The target is retinoid-binding protein 7: MPADLSGTWNLLSSDNFEGYMLALGIDFATRKIAKLLKPQKVIEQNGDSFTIQTCSSLRNYLVKFKVGEEFEEDNKGLDNRKCTSLVTWENDKLTCVQRGEKKNRGWSHWIEGDQLHLEMFCEGQVCKQTFQRA

The starting design is a 90-residue minibinder: PSEEYYERAEELDKPSFEHFEEDAAEDLKSLLKSFKKFIKALSSGDASKEDYDAFADKIASLYEKYEDNEDVQAFILKAFELFEEVLEDN

Predicted structure:
């Protein structure tokens, strides 16, 4: 059975979030505030179906998908781009490819020990974050 | 569009700051004053990138200064959201 990512997860560390936001074209003011936020992720996993919420004082972002099925993703509140996205399991990593205007865009979530790991990538930038259970 | 956002900034300034400590109230009033100045500069075509960056820096600085005060941070984020709307429309 694939890893169970379900839970409520609080941000522990973030590396190169600035570079990722720059690649997405996020404006200076938003980047200044976004770096100070401590988002919480709520992941609900039911078989192949996922709901991932990223909640902060400024914005809440929600994505719902079924592994293996393409879906239209609206990144309203982030860079406001629409993507045709596909999530698959790559080993024990839940990996999304977000096809659209920006190249090499996507993310991976996985568990190592008691931590949830997230990599977000866009063009040449990779942001690495770690989370702990609430 | 610019007149609407100036009026919305005025509405943020109207609530009493009595429930904030004096230092916080002073900082928040200063923040709104700076925001109204920026909106006026934008309306007159005099706003520069430096004006935008300075206001963004002020928001971030106050947000960080009051990291342990949720009510102050909520106010700052309301002002920031209005600022974002102004930028999207212009």
């Amino acid at each position: 059975m694939p890893a169970d990512l379900s839970g409520t997860w609080n941000l522990l560390s973030s590396d190169n979030f600035e570079g990722y936001m720059l690649a997405l074209g996020i404006d200076f003011a938003t980047r200044k505030i976004a770096k100070l936020l401590k988002p919480q992720k709520v992941i609900e996993q039911n078989g192949d179906s996922f709901t991932i919420q990223t909640c902060s004082s400024l914005r809440n972002y929600l994505v719902k998908f079924k592994v293996g099925e393409e879906f239209e993703e609206d990144n309203k509140g982030l860079d406001n781009r629409k993507c045709t996205s596909l999530v698959t399991w790559e080993n024990d990593k839940l990996t999304c490819v977000q096809r659209g205007e920006k190249k090499n865009r996507g993310w991976s979530h996985w568990i190592e020990g008691d931590q949830l790991h997230l990599e977000m990538f866009c063009e040449g930038q990779v942001c690495k974050q770690t989370f702990q259970r609430a | 569009p610019s007149e609407e956002y100036y009026e919305r900034a005025e509405e943020l300034d109207k609530p009493s700051f009595e429930h904030f400590e004096e230092d916080a109230a002073e900082d928040l009033k200063s923040l709104l004053k700076s925001f109204k100045k920026f909106i006026k500069a934008l309306s007159s075509g005099d706003a520069s990138k430096e004006d935008y960056d300075a206001f963004a820096d002020k928001i971030a600085s106050l947000y960080e200064k009051y990291e342990d005060n949720e009510d102050v941070q909520a106010f700052i984020l309301k002002a920031f959201e209005l600022f974002e709307e102004v930028l999207e429309d212009n």

The site centers on a target helix bearing Phe28, Ala29, Thr30, Lys32, Ile33 and Leu36, flanked by the target loop residues Asp27, Leu37, Ser57, Leu58 and Arg59. The binder lays its third and fourth helices against this largely hydrophobic patch and its scattered charges. All structures and binding outcomes here come from computation, and none has been measured. Each variant applies its swaps to the baseline, the best binder so far.

Q: What happens with Tyr52→Phe/Asp57→Leu/Ala60→Thr, all in the binder's third helix?

A: The modelled interaction gets much weaker, and the binder has no reliable placement. In the baseline, Tyr52 hydrogen-bonds to target Asp27 and the backbone of target Phe28 and Ala29, while Asp57 forms a salt bridge with target Lys32. The swaps remove the hydroxyl and charge behind these links and add a branched side chain where Ala60 meets that lysine. Any of them could be responsible.

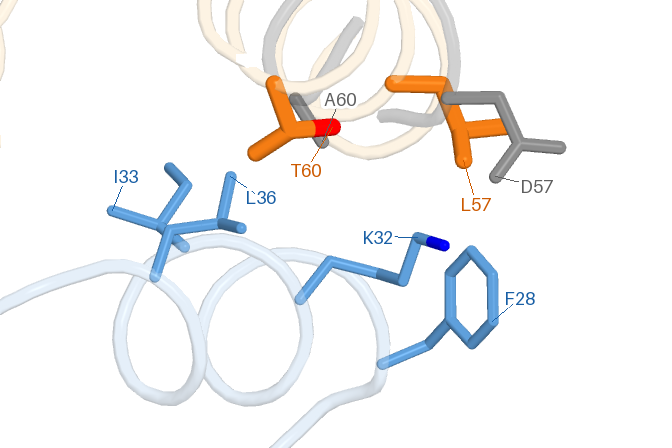
Ala60→Thr/Asp57→Leu near target Phe28, Lys32, Ile33 and Leu36, with old side chains gray, new ones orange and target residues blue. Throughout, dashed lines are the polar contacts of just the one model drawn; the text counts only contacts that most of the models share.

Q: How does Tyr52→Leu/Leu77→Asn fare?

A: It is predicted to bind far worse. No dependable complex emerges, so the explanation is an inference: leucine cannot supply Tyr52's side-chain hydrogen bonds, and polar asparagine may poorly replace Leu77, which rests against target Ser57 and Leu58 from the fourth helix.

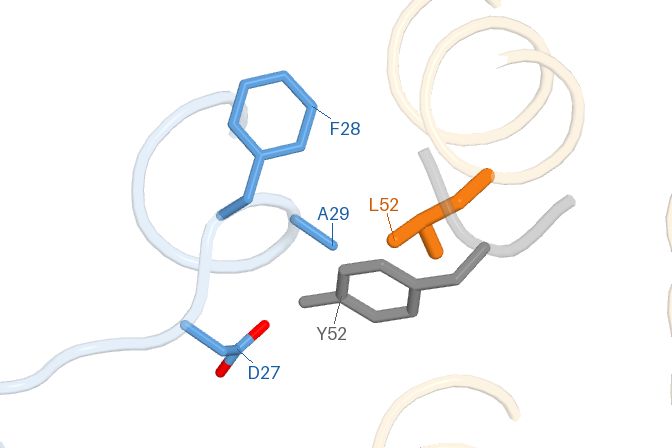
Tyr52→Leu beside target Asp27, Phe28 and Ala29.

Q: What about two beta-branched residues, Asp57→Ile/Leu77→Val?

A: The pair is computed to be strongly unfavorable, leaving the binding geometry uncertain. Isoleucine cannot keep the salt bridge to target Lys32, and the shorter valine may fall short of target Ser57 and Leu58.

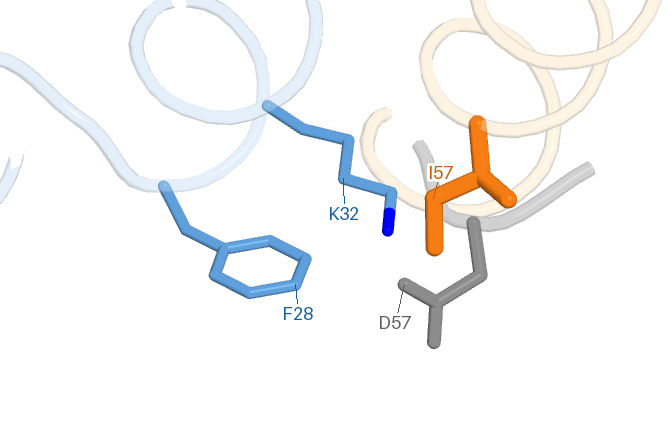
Asp57→Ile with target Phe28 and Lys32.

Q: What does Glu81→Gln/Phe83→Pro do in the fourth helix?

A: It is predicted to weaken binding greatly, with no convincing arrangement of the two proteins. Glu81 only grazes target Leu58, whereas Phe83 lies against target Ala29. Proline removes that ring and tends to disrupt helices, making it the likelier cause, although it is not tested alone.

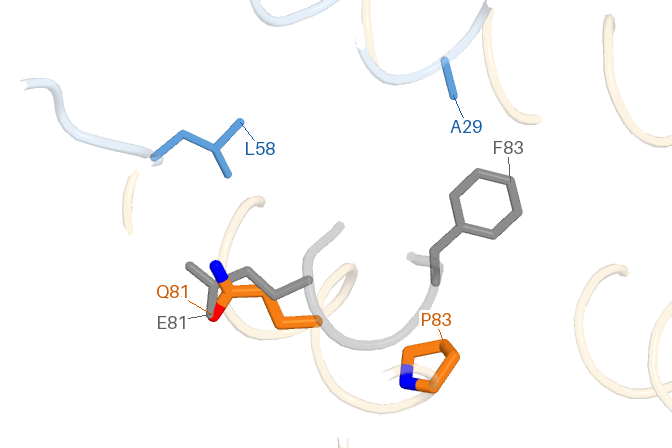
Glu81→Gln/Phe83→Pro overlaid on the baseline pose, near target Ala29 and Leu58.

Q: Where does Tyr52→Gly/Tyr63→Phe/Leu77→Arg lead?

A: The modelled interface deteriorates severely, and its new contacts cannot be trusted. Glycine discards Tyr52's entire side chain and may loosen the third helix, while arginine brings charge near hydrophobic target Leu58. Phenylalanine keeps the ring that Tyr63 sets against target Leu36 and Leu37, but its own effect is hidden.

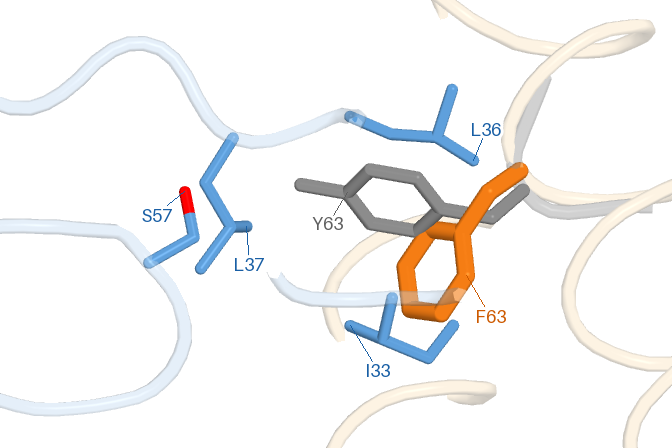
Tyr63→Phe overlaid on the baseline pose, with target Ile33, Leu36, Leu37 and Ser57.

Q: How does Ala60→Leu/Glu64→Gln/Phe83→Tyr compare with the baseline?

A: Predicted binding is much worse, with no settled position on the target. The original residues touch target Lys32, Leu36 and Ala29, respectively. Leucine may crowd the space that Ala60 fills, though the lost charge at 64 or added hydroxyl at 83 could also matter.

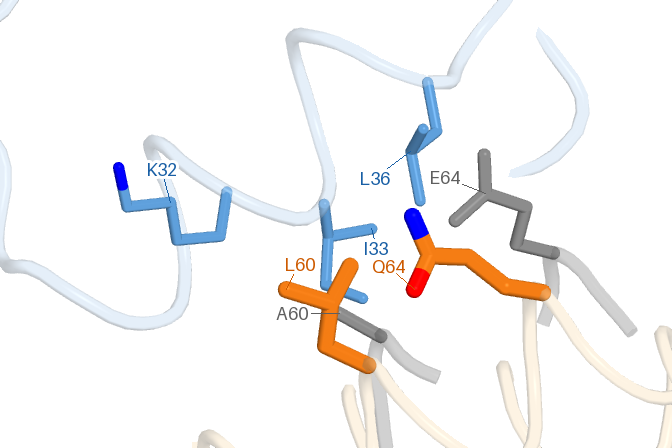
Ala60→Leu/Glu64→Gln facing target Lys32, Ile33 and Leu36.

Q: What follows from Asp53→Glu/Glu84→Lys, a longer acid and a reversed charge?

A: The modelled interaction gets much stronger, and this variant becomes the baseline. Glu53 leans on target Phe28, as Asp53 does in the starting design. In the fourth helix, Glu84's salt bridge to target Arg59 gives way to links from Lys84: a salt bridge to target Asp27 and a hydrogen bond to target Thr30. This anchoring at the start of the target helix plausibly explains the gain, but the two swaps are not separated.

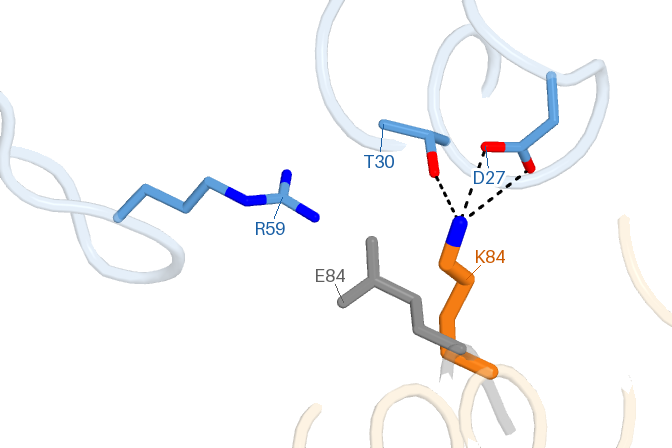
Glu84→Lys among target Asp27, Thr30 and Arg59.

Q: What is the effect of Asp13→Glu/Glu22→Lys/Ala74→Leu, in the first, second and fourth helices?

A: Predicted binding is essentially unchanged, and the baseline stays. None of these positions keeps a steady hold on the target before or after, which probably explains why even a charge reversal is tolerated.

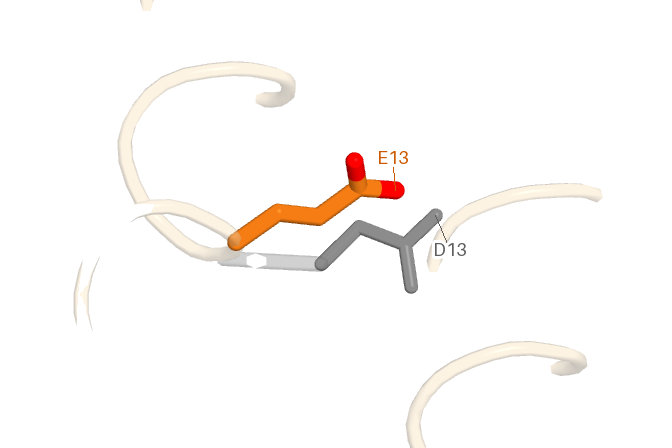
Asp13→Glu, with no target residue near enough to draw.

Q: What comes of two methionines in the third helix, Ala56→Met/Tyr63→Met?

A: The modelled interface deteriorates sharply. Met56 keeps target Ala29 and reaches target Lys32 and Ile33 but leaves target Phe28, while Met63 gives up target Leu37. Tyr52 loses its hydrogen bond to target Phe28 and its packing against target Ala29, and Glu53 also parts from that phenylalanine. The helix seems to sit differently, and a new salt bridge from binder Glu67 to target Lys38 does not compensate.

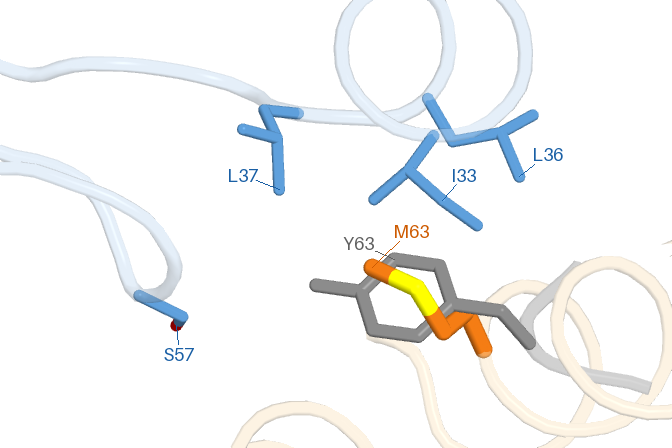
Tyr63→Met beside target Ile33, Leu36, Leu37 and Ser57.

Q: How does Glu64→Met/Ala74→Leu/Phe83→Tyr turn out?

A: It is predicted to bind much worse. The local contacts do not explain this: position 64 still meets target Leu36, 83 still meets target Ala29, and 74 has no steady partner. The damage may be indirect, since Tyr52 loses its backbone hydrogen bonds to the target and its packing against target Phe28.

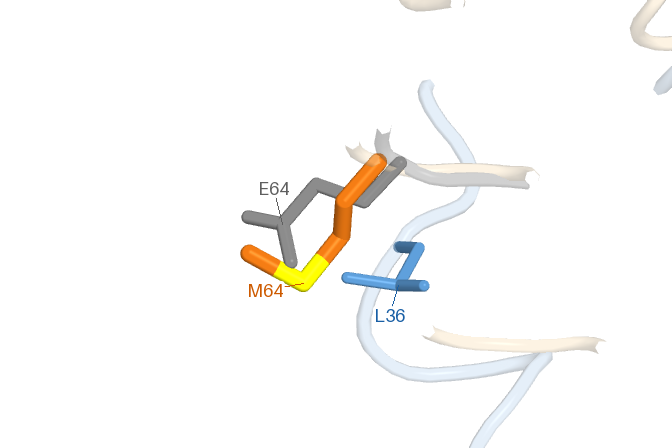
Glu64→Met next to target Leu36.

Q: What happens with Ser30→Ala/Tyr52→Met?

A: The modelled interaction gets weaker. Binder position 30, in the second helix, has no lasting target contact. Met52 only brushes target Phe28, giving up tyrosine's packing and backbone hydrogen bonds, which is the likely cost. Nearby contacts rearrange, with binder Leu87 reaching target Phe28 as Asp57 leaves it, but the loss is not recovered.

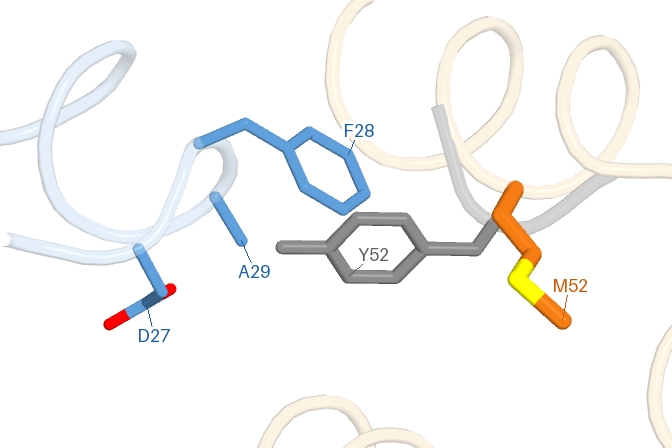
Tyr52→Met near target Asp27, Phe28 and Ala29.

Q: And with Glu26→Asn/Tyr52→Met/Phe83→Tyr?

A: This combination is computed to be unfavorable. Binder position 26 stays off the interface and Tyr83 still touches target Ala29, but Met52 has no stable contact, and Asp57 again leaves target Phe28. Both Met52 variants suggest that a flexible hydrophobic chain cannot replace tyrosine's ring and hydroxyl.

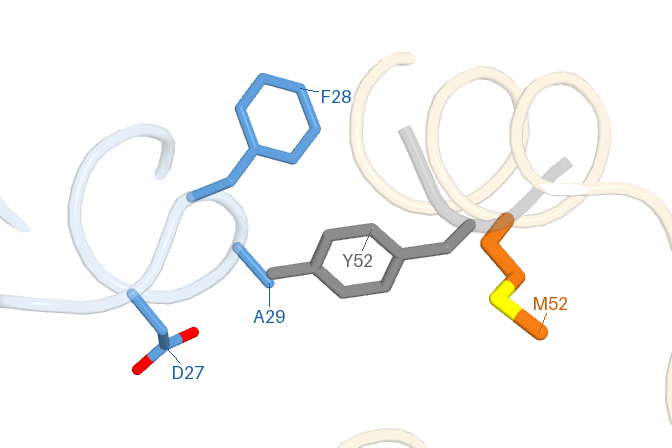
Tyr52→Met in this variant, with target Asp27, Phe28 and Ala29.

Q: What does Ala56→Val/Leu77→Ile/Glu81→Leu do?

A: It is predicted to strengthen binding, and all three swaps join the baseline. Val56 keeps target Phe28 and Ala29 and adds target Lys32. Ile77 retains the contact with target Ser57, and Leu81, like the glutamate, only skims target Leu58. Valine may fill the space at 56 without the displacement seen alongside methionine, though no swap is isolated. The gain comes despite losing Tyr52's hydrogen bond to target Phe28, Asp57's packing there, and Tyr63's contact with target Ile33.

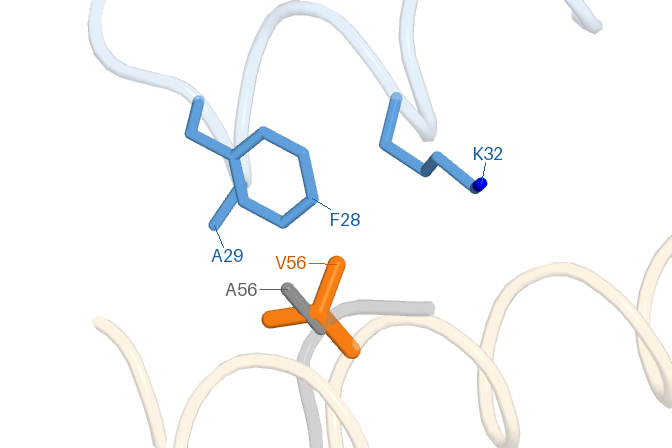
Ala56→Val against target Phe28, Ala29 and Lys32.

Q: How does Ala60→Ser/Glu64→Val/Phe80→Ile fare?

A: The modelled interaction gets far weaker, and no trustworthy complex forms. In the baseline, Phe80 reaches from the fourth helix across target Ala29, Ile33 and Leu58, a hydrophobic surface that isoleucine may be too small to span. Serine and valine also favor helices less than the residues they replace.

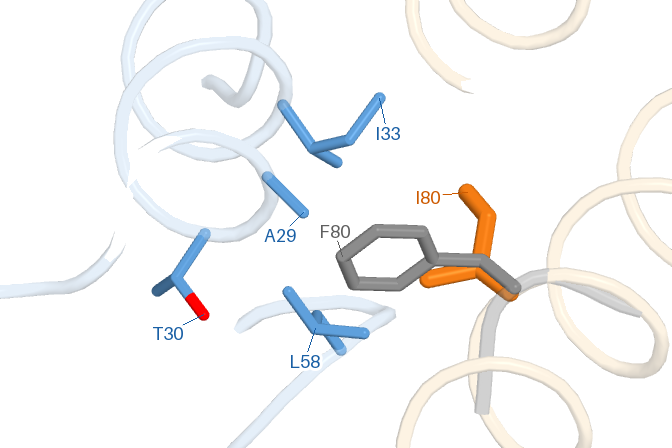
Phe80→Ile amid target Ala29, Thr30, Ile33 and Leu58.

Q: What about Ala60→Leu/Glu64→Phe/Phe80→Ser?

A: These swaps are computed to be highly unfavorable, leaving the binder's placement in doubt. Small, polar serine cannot reproduce Phe80's hydrophobic packing, and extra bulk facing target Lys32 and Leu36 may hold the helices apart.

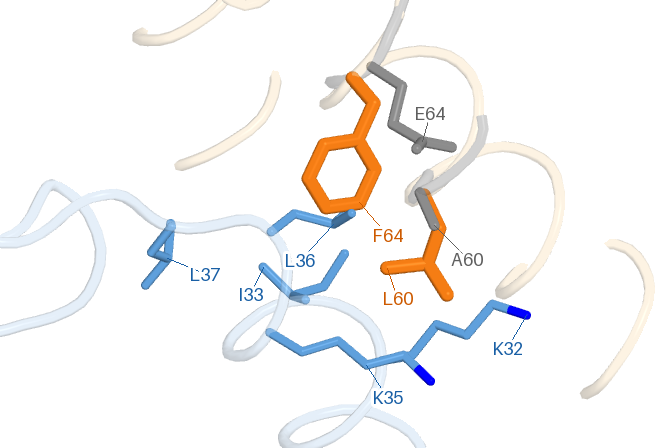
Ala60→Leu/Glu64→Phe overlaid on the baseline pose, near target Lys32, Ile33, Lys35, Leu36 and Leu37.

Q: Where does Ala60→Met/Glu64→Ile/Lys84→Asn lead?

A: The variant is predicted to bind far worse, and its position is unresolved even with Phe80 intact. Short, neutral asparagine cannot keep Lys84's salt bridge to target Asp27 and may miss target Thr30. Crowding at 60 or the lost acid at 64 could contribute too.

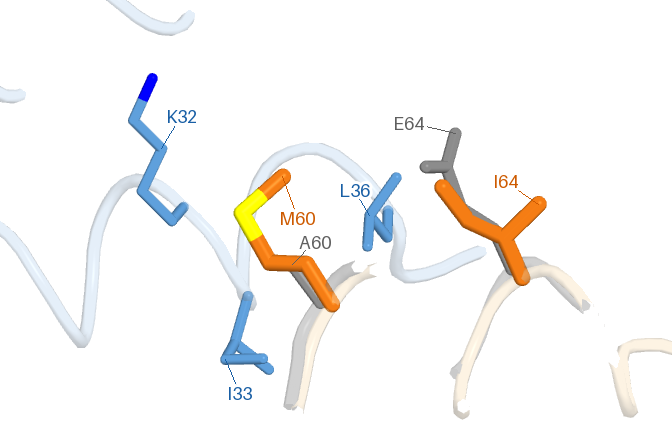
Ala60→Met/Glu64→Ile opposite target Lys32, Ile33 and Leu36.

Q: What is the effect of Tyr63→Leu/Glu64→Trp/Phe83→Ile?

A: The modelled interface deteriorates greatly. Leu63 touches target Ile33 and Leu36 but lacks tyrosine's contact with target Leu37 and hydrogen bond to target Ser57. Trp64, despite its size, hardly reaches target Leu36, and Ile83 loses an already faint contact with target Ala29. Farther away, Tyr52 and Val56 release target Phe28, and Tyr52's hydrogen bond to target Ala29 disappears. A salt bridge from binder Glu67 to target Lys38 again accompanies such losses, suggesting a shifted helix.

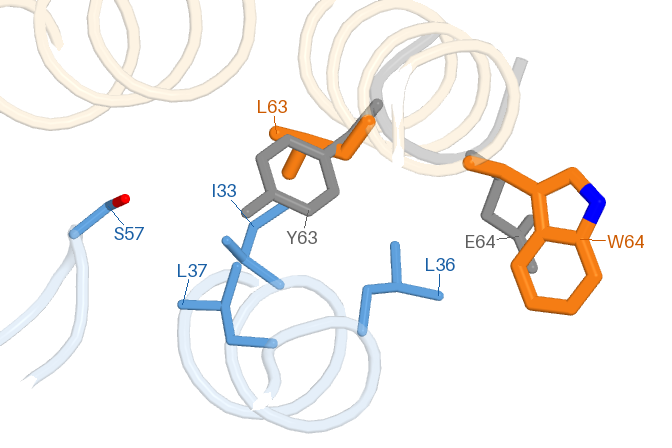
Tyr63→Leu/Glu64→Trp beside target Ile33, Leu36, Leu37 and Ser57.

The best design overall carries Asp53→Glu/Ala56→Val/Leu77→Ile/Glu81→Leu/Glu84→Lys. It has a confidently modelled interface and is predicted to bind far better than the start.

Its sequence is: PSEEYYERAEELDKPSFEHFEEDAAEDLKSLLKSFKKFIKALSSGDASKEDYEAFVDKIASLYEKYEDNEDVQAFIIKAFLLFKEVLEDN

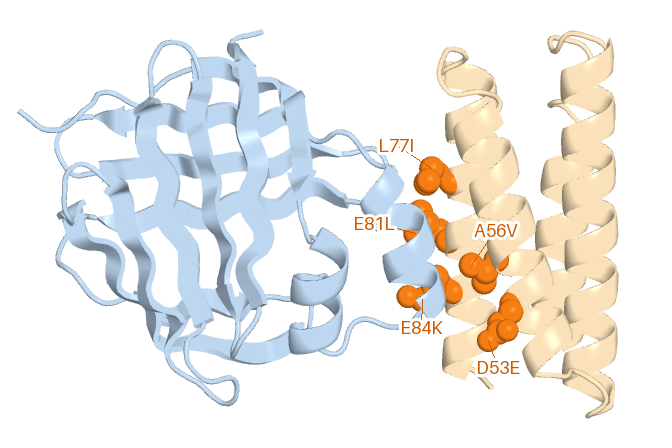
The whole final complex, with the target pale blue, the binder pale orange and the side chains that differ from the start as orange spheres.

Against this target, the predictions favor aromatic packing with polar anchors at its edges. On the binder, that means tyrosine at 52 to cover target Phe28 and hydrogen-bond to the backbone of target Ala29, tyrosine at 63 for target Leu36, Leu37 and Ser57, and phenylalanine at 80 across target Ala29, Ile33 and Leu58. They favor complementary charges, with Asp57 facing target Lys32 and Lys84 reaching target Asp27 and Thr30. Glu53 and the moderately sized hydrophobic Val56 and Ile77 complete the preferred surface.

The predictions also favor keeping Ala60, Glu64 and Phe83, since every variant that replaces one is computed to bind worse, although always alongside other swaps. They argue against long side chains at 56 and 60, proline within an interface helix, and trading hydrogen bonds or salt bridges for hydrophobic bulk.